Interviewer: The target is the MSP domain of Arabidopsis thaliana vesicle-associated protein 2-1: LISIQPDELKFLFELEKQSYCDLKVANKTENYVAFKVKTTSPKKYFVRPNTGVIQPWDSCIIRVTLQAQREYPPDMQCKDKFLLQSTIVPPHTDVDELPQDTFTKDSGKTLTECKLKVSYI

The starting antibody Fv, with each chain numbered sequentially, is: VH: QITLKESGPTLVKPTQTLTLTCTFSGFSLSTSGMEASWIRQPPGKALEWLASIDRRDSKSYNPSLKSRLTVTKDTSKNQVVLTMTNMDPVDTATYYCARTSQTYFKYWGQGTLVTVSS VL: DIQMTQSPSSLSTSVGDRVTITCRASQDIFRIVAWYQQKPGKAPKLLIYDASKLQSGVASRFSGSGSGTDFTFTISSLQPEDVATYFCQQALGLPWTFGQGTKLEIK

Backbone model:
């Protein structure tokens, strides 16, 4: 449904400083596509937008910000995971009124998932 | 219809703490993609973003003011609260709450003028 | 911080004229720009998002264009109700920042 560039999140890690990555998410279909970004560590990251609707053949930028951390992770290894979920939605769907089950498996809709690699540098 | 309304004091003295409440109607603060923000505008000057809070309680603050700001929310009351400490006359401004739609501020309250004066 | 430099600071023109306002970002912000209208004593109103997309319920005489660092807001035929201050805003990076505004008057 969508393409993501880059396909990984590389954060410059410095104690007490924020870092960010920009992801270009492109809708490669003639359909309206809704997306949602999920992470295993939602308090560590600020994702904007974390939910959206992309018009046919259009793209958007998602900024993922790593909040300032007080401690280095062991061996500078990131164990956090990110998942981009996407699904087709009706034309002109209002992102502000997406049904609560839009990104669930039991909605009866095909849900596409893309895992993003995460590393610190 | 989504509406936002700011409430709180309109006059505070220097050094006091300002507490403003934004009450939302027409949608829930637990809605996917929800992000509420506080933005101020000194008389005749540009808008200045202060703080944001999302549905999962992730918070962000303007770095120039972060030591003075706290944003919280109460989902059961559909309210977002801003606290700003150590008020100064330069903080006199109209304070707005706003809600984003895909990154941009689509919904705004009417704003409340807060004057900081002895 | 990403600075948004808006010009002109004020503009006086006639009903029916074409109005153009520009914004320049201090760094590449792709298309992550919004334009707002603010009438005296009122909150800003979102007109244009993603540089060129018209917000629902906004008159078609309003438009926007640009990418990268240079952005343009246009009113194709000025109407009396368009007297207001107009602001651009970048929403790519925190802190979100706004242009200084353009005060539009009719003469």
């Amino acid at each position: 449904l969508i393409s993501i560039q880059p396909d990984e999140l590389k954060f410059l890690f410095e104690l007490e400083k924020q870092s960010y990555c920009d992801l270009k998410v492109a809708n490669k279909t003639e359909n309206y596509v809704a997306f949602k970004v999920k992470t295993t560590s939602p308090k560590k990251y600020f994702v904007r937008p974390n939910t959206g609707v992309i018009q046919p053949w259009d793209s958007c930028i998602i900024r993922v910000t790593l909040q300032a951390q007080r401690e280095y992770p062991p061996d500078m290894q990131c164990k956090d995971k990110f998942l981009l979920q996407s699904t087709i939605v009706p034309p002109h769907t209002d992102v502000d009124e997406l049904p609560q089950d839009t990104f669930t498996k039991d909605s009866g809709k095909t849900l596409t998932e893309c895992k993003l690699k995460v590393s610190y540098i | 219809q989504i509406t936002l309304k700011e409430s709180g004091p309109t006059l505070v003295k220097p050094t006091q703490t300002l507490t403003l409440t934004c009450t939302f109607s027409g949608f829930s603060l637990s809605t996917s993609g929800m992000e509420a923000s506080w933005i101020r505008q000194p008389p005749g000057k540009a808008l200045e973003w202060l703080a944001s809070i999302d549905r999962r309680d992730s918070k962000s603050y303007n770095p120039s003011l972060k030591s003075r700001l706290t944003v919280t929310k109460d989902t059961s009351k559909n309210q977002v609260v801003l606290t700003m400490t150590n008020m100064d006359p330069v903080d006199t401004a109209t304070y707005y709450c706003a809600r984003t739609s895909q990154t941009y501020f689509k919904y705004w309250g009417q704003g409340t003028l807060v004057t900081v004066s002895s | 911080d990403i600075q948004m430099t808006q010009s002109p600071s004020s503009l006086s023109t006639s009903v029916g004229d074409r109005v153009t306002i520009t914004c320049r970002a201090s760094q590449d912000i792709f298309r992550i720009v919004a334009w707002y209208q603010q009438k005296p004593g009122k909150a800003p109103k979102l007109l244009i998002y993603d540089a060129s997309k018209l917000q629902s319920g906004v008159a078609s005489r309003f438009s926007g264009s640009g990418s990268g660092t240079d952005f343009t807001f246009t009113i194709s035929s000025l109407q009396p109700e368009d007297v207001a201050t107009y602001f651009c805003q970048q929403a790519l990076g925190l802190p979100w920042t706004f242009g200084q505004g353009t005060k539009l008057e009719i003469k």

Designer: The structures and binding effects, however plausible, are predictions rather than measurements.

Interviewer: Light L94, in CDR-L3, rests against target R48. Should I prioritize light L94R when choosing which binders to make?

Designer: No, predicted binding falls sharply. The variant has no reliable pose, so its contacts are unknown, though an arginine beside target R48 may bring charge repulsion. Leucine stays.

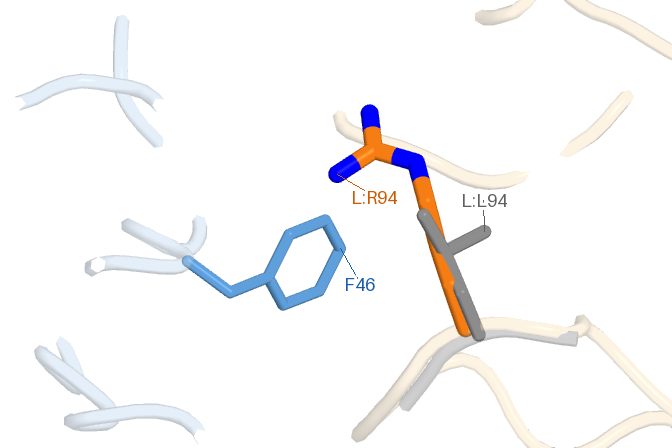
Light L94R is shown near target F46, with the old binder laid onto the new pose, the old side chain gray, the new one orange and target residues blue. Here and below, any dashes link polar atoms that lie close in one sampled model; the discussion ignores those that don't recur across predictions.

Interviewer: Light L92 lies against target R63 and hydrogen-bonds to it through its own backbone. Is light L92G beneficial, detrimental or neutral?

Designer: Detrimental, by prediction, so it is dropped. Glycine keeps the backbone bond but has no side chain to cover R63. That lost packing probably matters, although light L94 also leaves target R48.

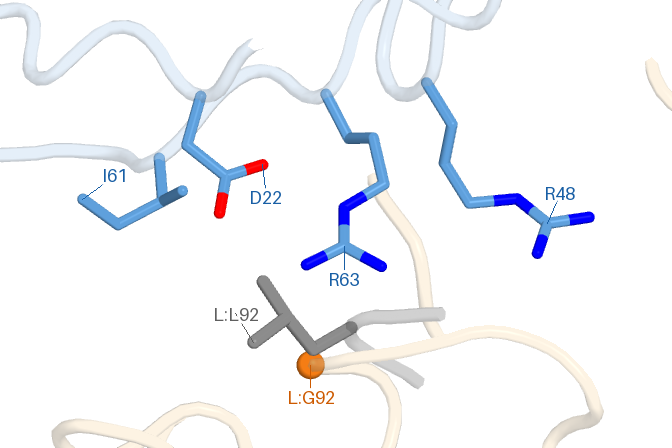
Light L92G is shown with target D22, R48, I61 and R63.

Interviewer: Light F30, in CDR-L1, touches target I61. Would light F30Y tighten or loosen the grip?

Designer: It is predicted to tighten it greatly, and this becomes the parent sequence. Tyrosine keeps the I61 contact, leans on target D22 and hydrogen-bonds to it. A ring with a polar tip plausibly suits these strands, where a hydrophobic residue sits near an acid. The new bond may not explain the gain, however, since other contacts shift too: heavy S52 and S60 meet target F46, and heavy T100 bonds to target R48.

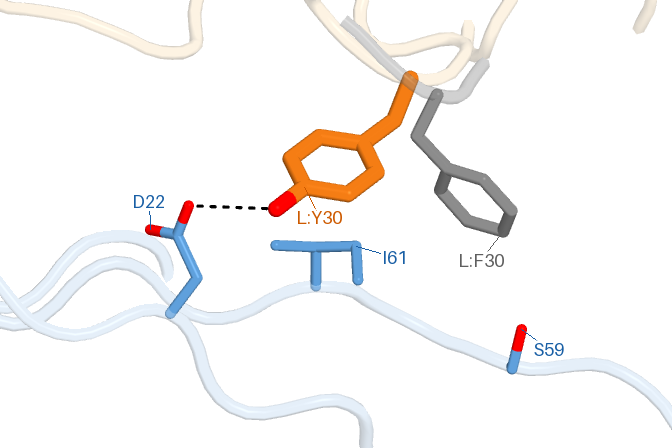
Light F30Y is shown with target D22, S59 and I61.

Interviewer: Heavy S101, in CDR-H3, hydrogen-bonds to target D96. Does heavy S101E deserve priority?

Designer: No, expected binding drops steeply, and serine stays. No dependable pose emerges. My inference is that glutamate replaces a small hydrogen-bond donor with a longer, negative side chain that D96 repels.

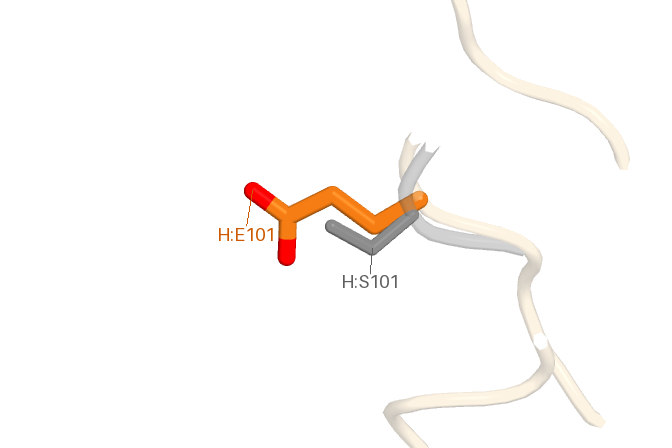
Heavy S101E is shown with the old binder laid onto the new pose.

Interviewer: Heavy S58, in CDR-H2, hydrogen-bonds to the backbone of target P42 and Y45. Which label fits heavy S58W?

Designer: Detrimental in the predictions, so the parent sequence stands. Tryptophan keeps those bonds, adds one to the backbone of target K43, and presses against K43, Y45, F46 and Q67. But heavy E35 loses its packing with target F46 and R48, and heavy S52 comes off F46. The large ring may win its contacts at its neighbours' expense.

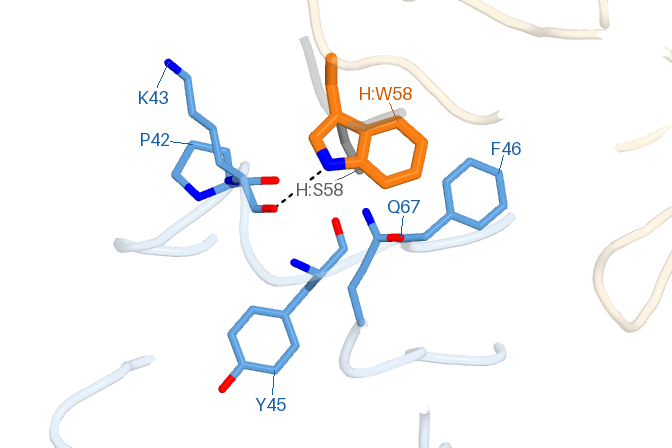
Heavy S58W is shown with target P42, K43, Y45, F46 and Q67.

Interviewer: The backbone of heavy T103, in CDR-H3, hydrogen-bonds to target R48. Would heavy T103Y tighten or loosen the hold?

Designer: Loosen it greatly, as modelled, so threonine stays. The antibody adopts a different pose, with the tyrosine against target V89, P90, T93, L98 and P99. This suggests that the original arrangement has no room for so large a ring near R48.

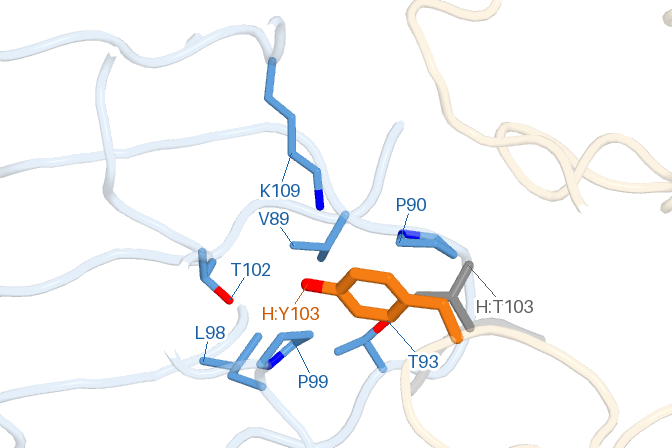
Heavy T103Y is shown with target V89, P90, T93, L98 and P99, the old binder laid onto the new pose.

Interviewer: Next door, heavy Q102 touches target P49 and G52 and hydrogen-bonds to the backbone of V53. Should I prioritize heavy Q102F?

Designer: No, computed binding falls, and glutamine is kept. Phenylalanine contacts target F35, P49, G52 and C60 but gives up the V53 bond, while light Y30 stops packing against target D22. These changes do not single out a cause; the ring may simply fit this parent sequence poorly.

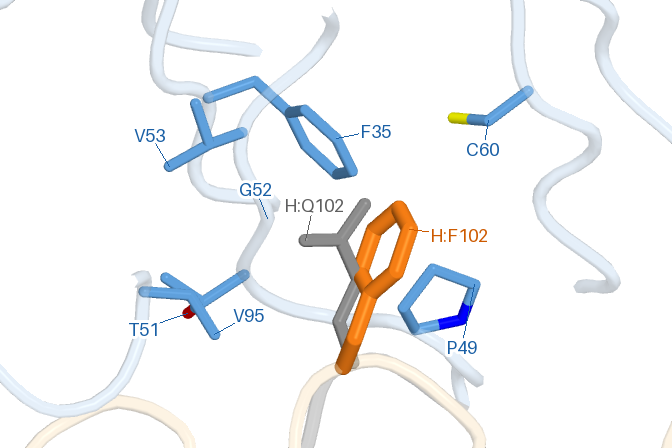
Heavy Q102F is shown with target F35, P49, G52, V53 and C60.

Interviewer: Heavy S32, in CDR-H1, only grazes target K36 and T51. Choose a label for heavy S32I.

Designer: Beneficial for predicted binding, and it joins the parent sequence. Isoleucine settles against target T51, Q100 and F103, and its backbone hydrogen-bonds to Q100. A branched hydrophobic side chain probably fills space between strand and loop that serine leaves open.

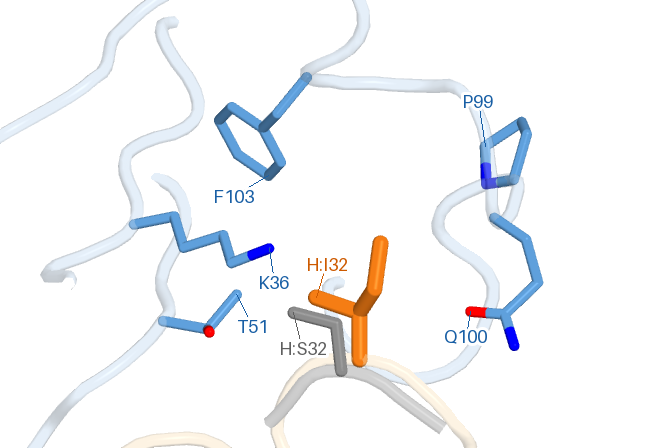
Heavy S32I is shown with target K36, T51, Q100 and F103.

Interviewer: Light Y30 now hydrogen-bonds to target D22 and touches I61. Would light Y30I tighten or loosen the grip?

Designer: Likely neither; the prediction is about the same, and tyrosine stays. Isoleucine keeps the I61 contact without the D22 bond. That bond therefore looks dispensable here, and the contacts do not fully explain tyrosine's earlier advantage over phenylalanine.

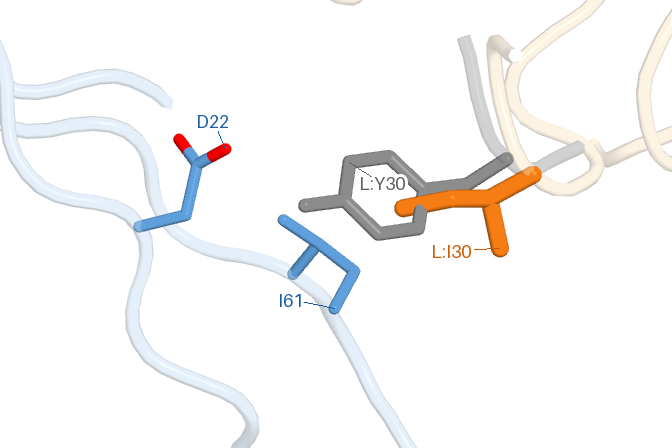
Light Y30I is shown with target D22 and I61.

Interviewer: Heavy K59, in CDR-H2, bonds through its backbone to target Q67. Is heavy K59F one to prioritize?

Designer: There is no particular reason to, as expected binding is essentially unchanged. Phenylalanine keeps that bond and adds contact with target K43. The useful interaction probably belongs to the main chain, which either residue supplies. Lysine stays.

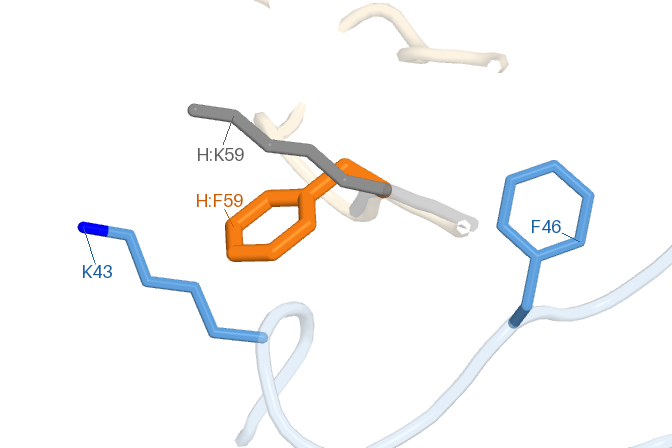
Heavy K59F is shown with target K43 and F46.

Interviewer: Heavy F105, in CDR-H3, just brushes target R48. Is heavy F105D beneficial, detrimental or neutral?

Designer: Slightly beneficial, by prediction, and the substitution is carried forward. Aspartate makes no lasting contact with the target. Around target R48, heavy T103 gains packing, heavy E35 loses it, and heavy T100 loses its hydrogen bond. A negative charge in the vicinity of that arginine might help, but the contacts leave this small gain unexplained.

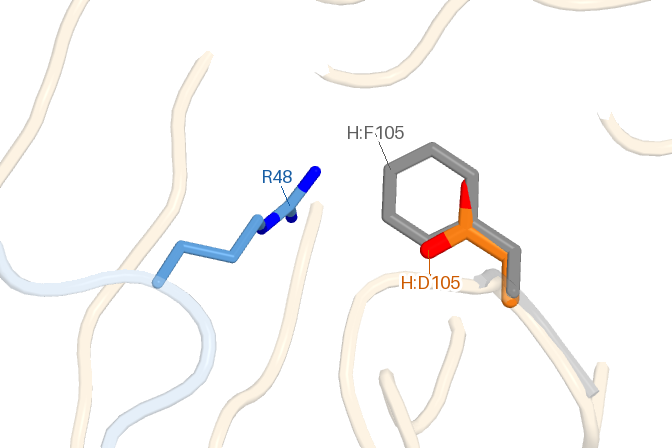
Heavy F105D is shown with target R48.

Interviewer: Light L92 still lies against target R63. Does light L92Y tighten or loosen the hold?

Designer: Neither, as far as the predictions go, so leucine remains. Tyrosine both packs against and hydrogen-bonds to target D22 and R63. Meanwhile light Y30 loses its bond to D22, and light L94 leaves target T65. The gains and losses may cancel. Alongside the glycine result, this suggests that covering R63 matters more than adding polar contacts.

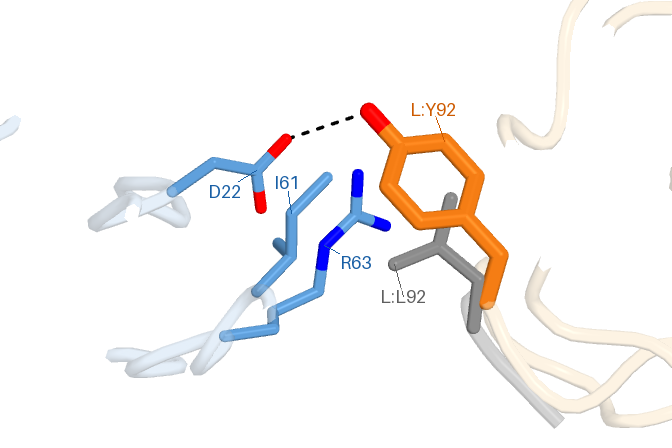
Light L92Y is shown with target D22, I61 and R63.

Interviewer: Heavy Q102 retains its contacts with target P49 and G52 and its bond to the V53 backbone. Should heavy Q102A be a priority?

Designer: Not particularly; computed binding hardly moves, and glutamine stays. Alanine only skims target R48, P49, T51 and V95. Glutamine's packing and hydrogen bond apparently bring little net benefit, perhaps because its amide must shed water to make them.

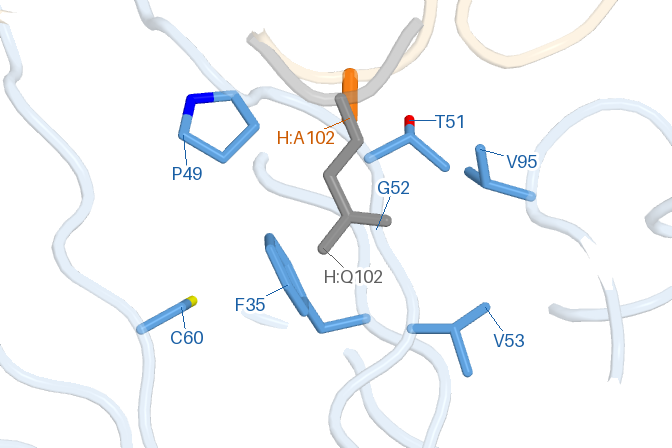
Heavy Q102A is shown with target P49, T51, G52, V53 and V95.

Interviewer: This step returns to heavy Q102F, with the same glutamine contacts but with heavy I32 and D105 in place. Which label applies?

Designer: Neutral in this prediction, so the parent sequence is unchanged. The ring lies against target F35, P49, G52, V53 and C60, while heavy I32 loses its backbone bond to target Q100, possibly offsetting any gain. Since the same substitution is unfavorable in the earlier step, its effect seems to depend on the surrounding sequence.

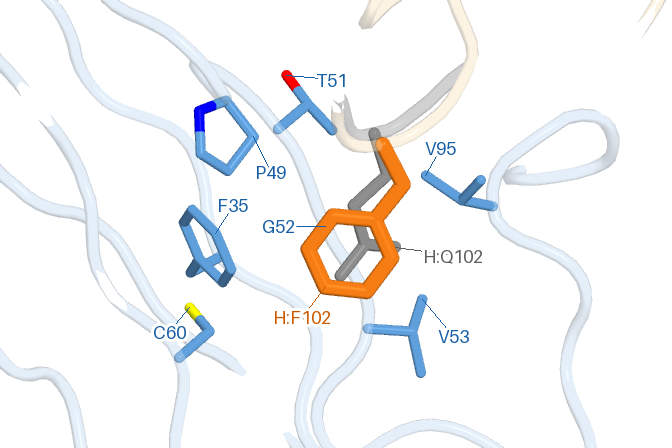
Heavy Q102F is shown with target F35, P49, G52, V53 and C60.

Interviewer: Which design ranks best overall?

Designer: The one combining light F30Y, heavy S32I and heavy F105D, which is predicted to bind far better than the start: VH: QITLKESGPTLVKPTQTLTLTCTFSGFSLSTIGMEASWIRQPPGKALEWLASIDRRDSKSYNPSLKSRLTVTKDTSKNQVVLTMTNMDPVDTATYYCARTSQTYDKYWGQGTLVTVSS VL: DIQMTQSPSSLSTSVGDRVTITCRASQDIYRIVAWYQQKPGKAPKLLIYDASKLQSGVASRFSGSGSGTDFTFTISSLQPEDVATYFCQQALGLPWTFGQGTKLEIK

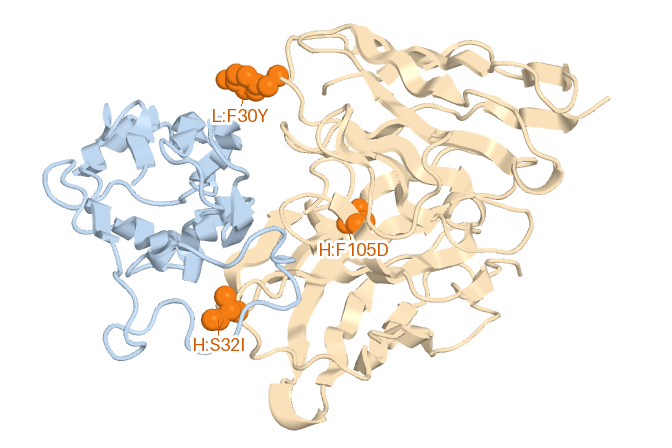
The whole final complex is shown with the target pale blue, the binder pale orange and the side chains that differ from the start as orange spheres.

Interviewer: What does this target want from a binder?

Designer: The predictions favor packing against its exposed strands. That means a hydrophobic side chain such as isoleucine at heavy 32, between target T51 and the loop bearing Q100 and F103; tyrosine or isoleucine at light 30, on target I61; and leucine or tyrosine at light 92, over target R63. Light W96 and heavy E35 engage target F46 and R48, the glutamate forming a salt bridge with the arginine.

The modelled interface also matches the target's acids. Heavy R99 and K106 pair with target D96, which accepts hydrogen bonds from heavy S101 and Y107, while light R31 and K53 pair with target D58. Of these, only heavy S101 is varied, so the others' importance is inferred from the structure.

Heavy 59 tolerates phenylalanine, heavy 102 accepts small or large side chains in the best design, and aspartate has a slight predicted edge at heavy 105. The predictions favor avoiding like charges, as with arginine at light 94 or glutamate at heavy 101, along with glycine at light 92 and bulky rings at heavy 58 and 103, where small polar side chains fare better.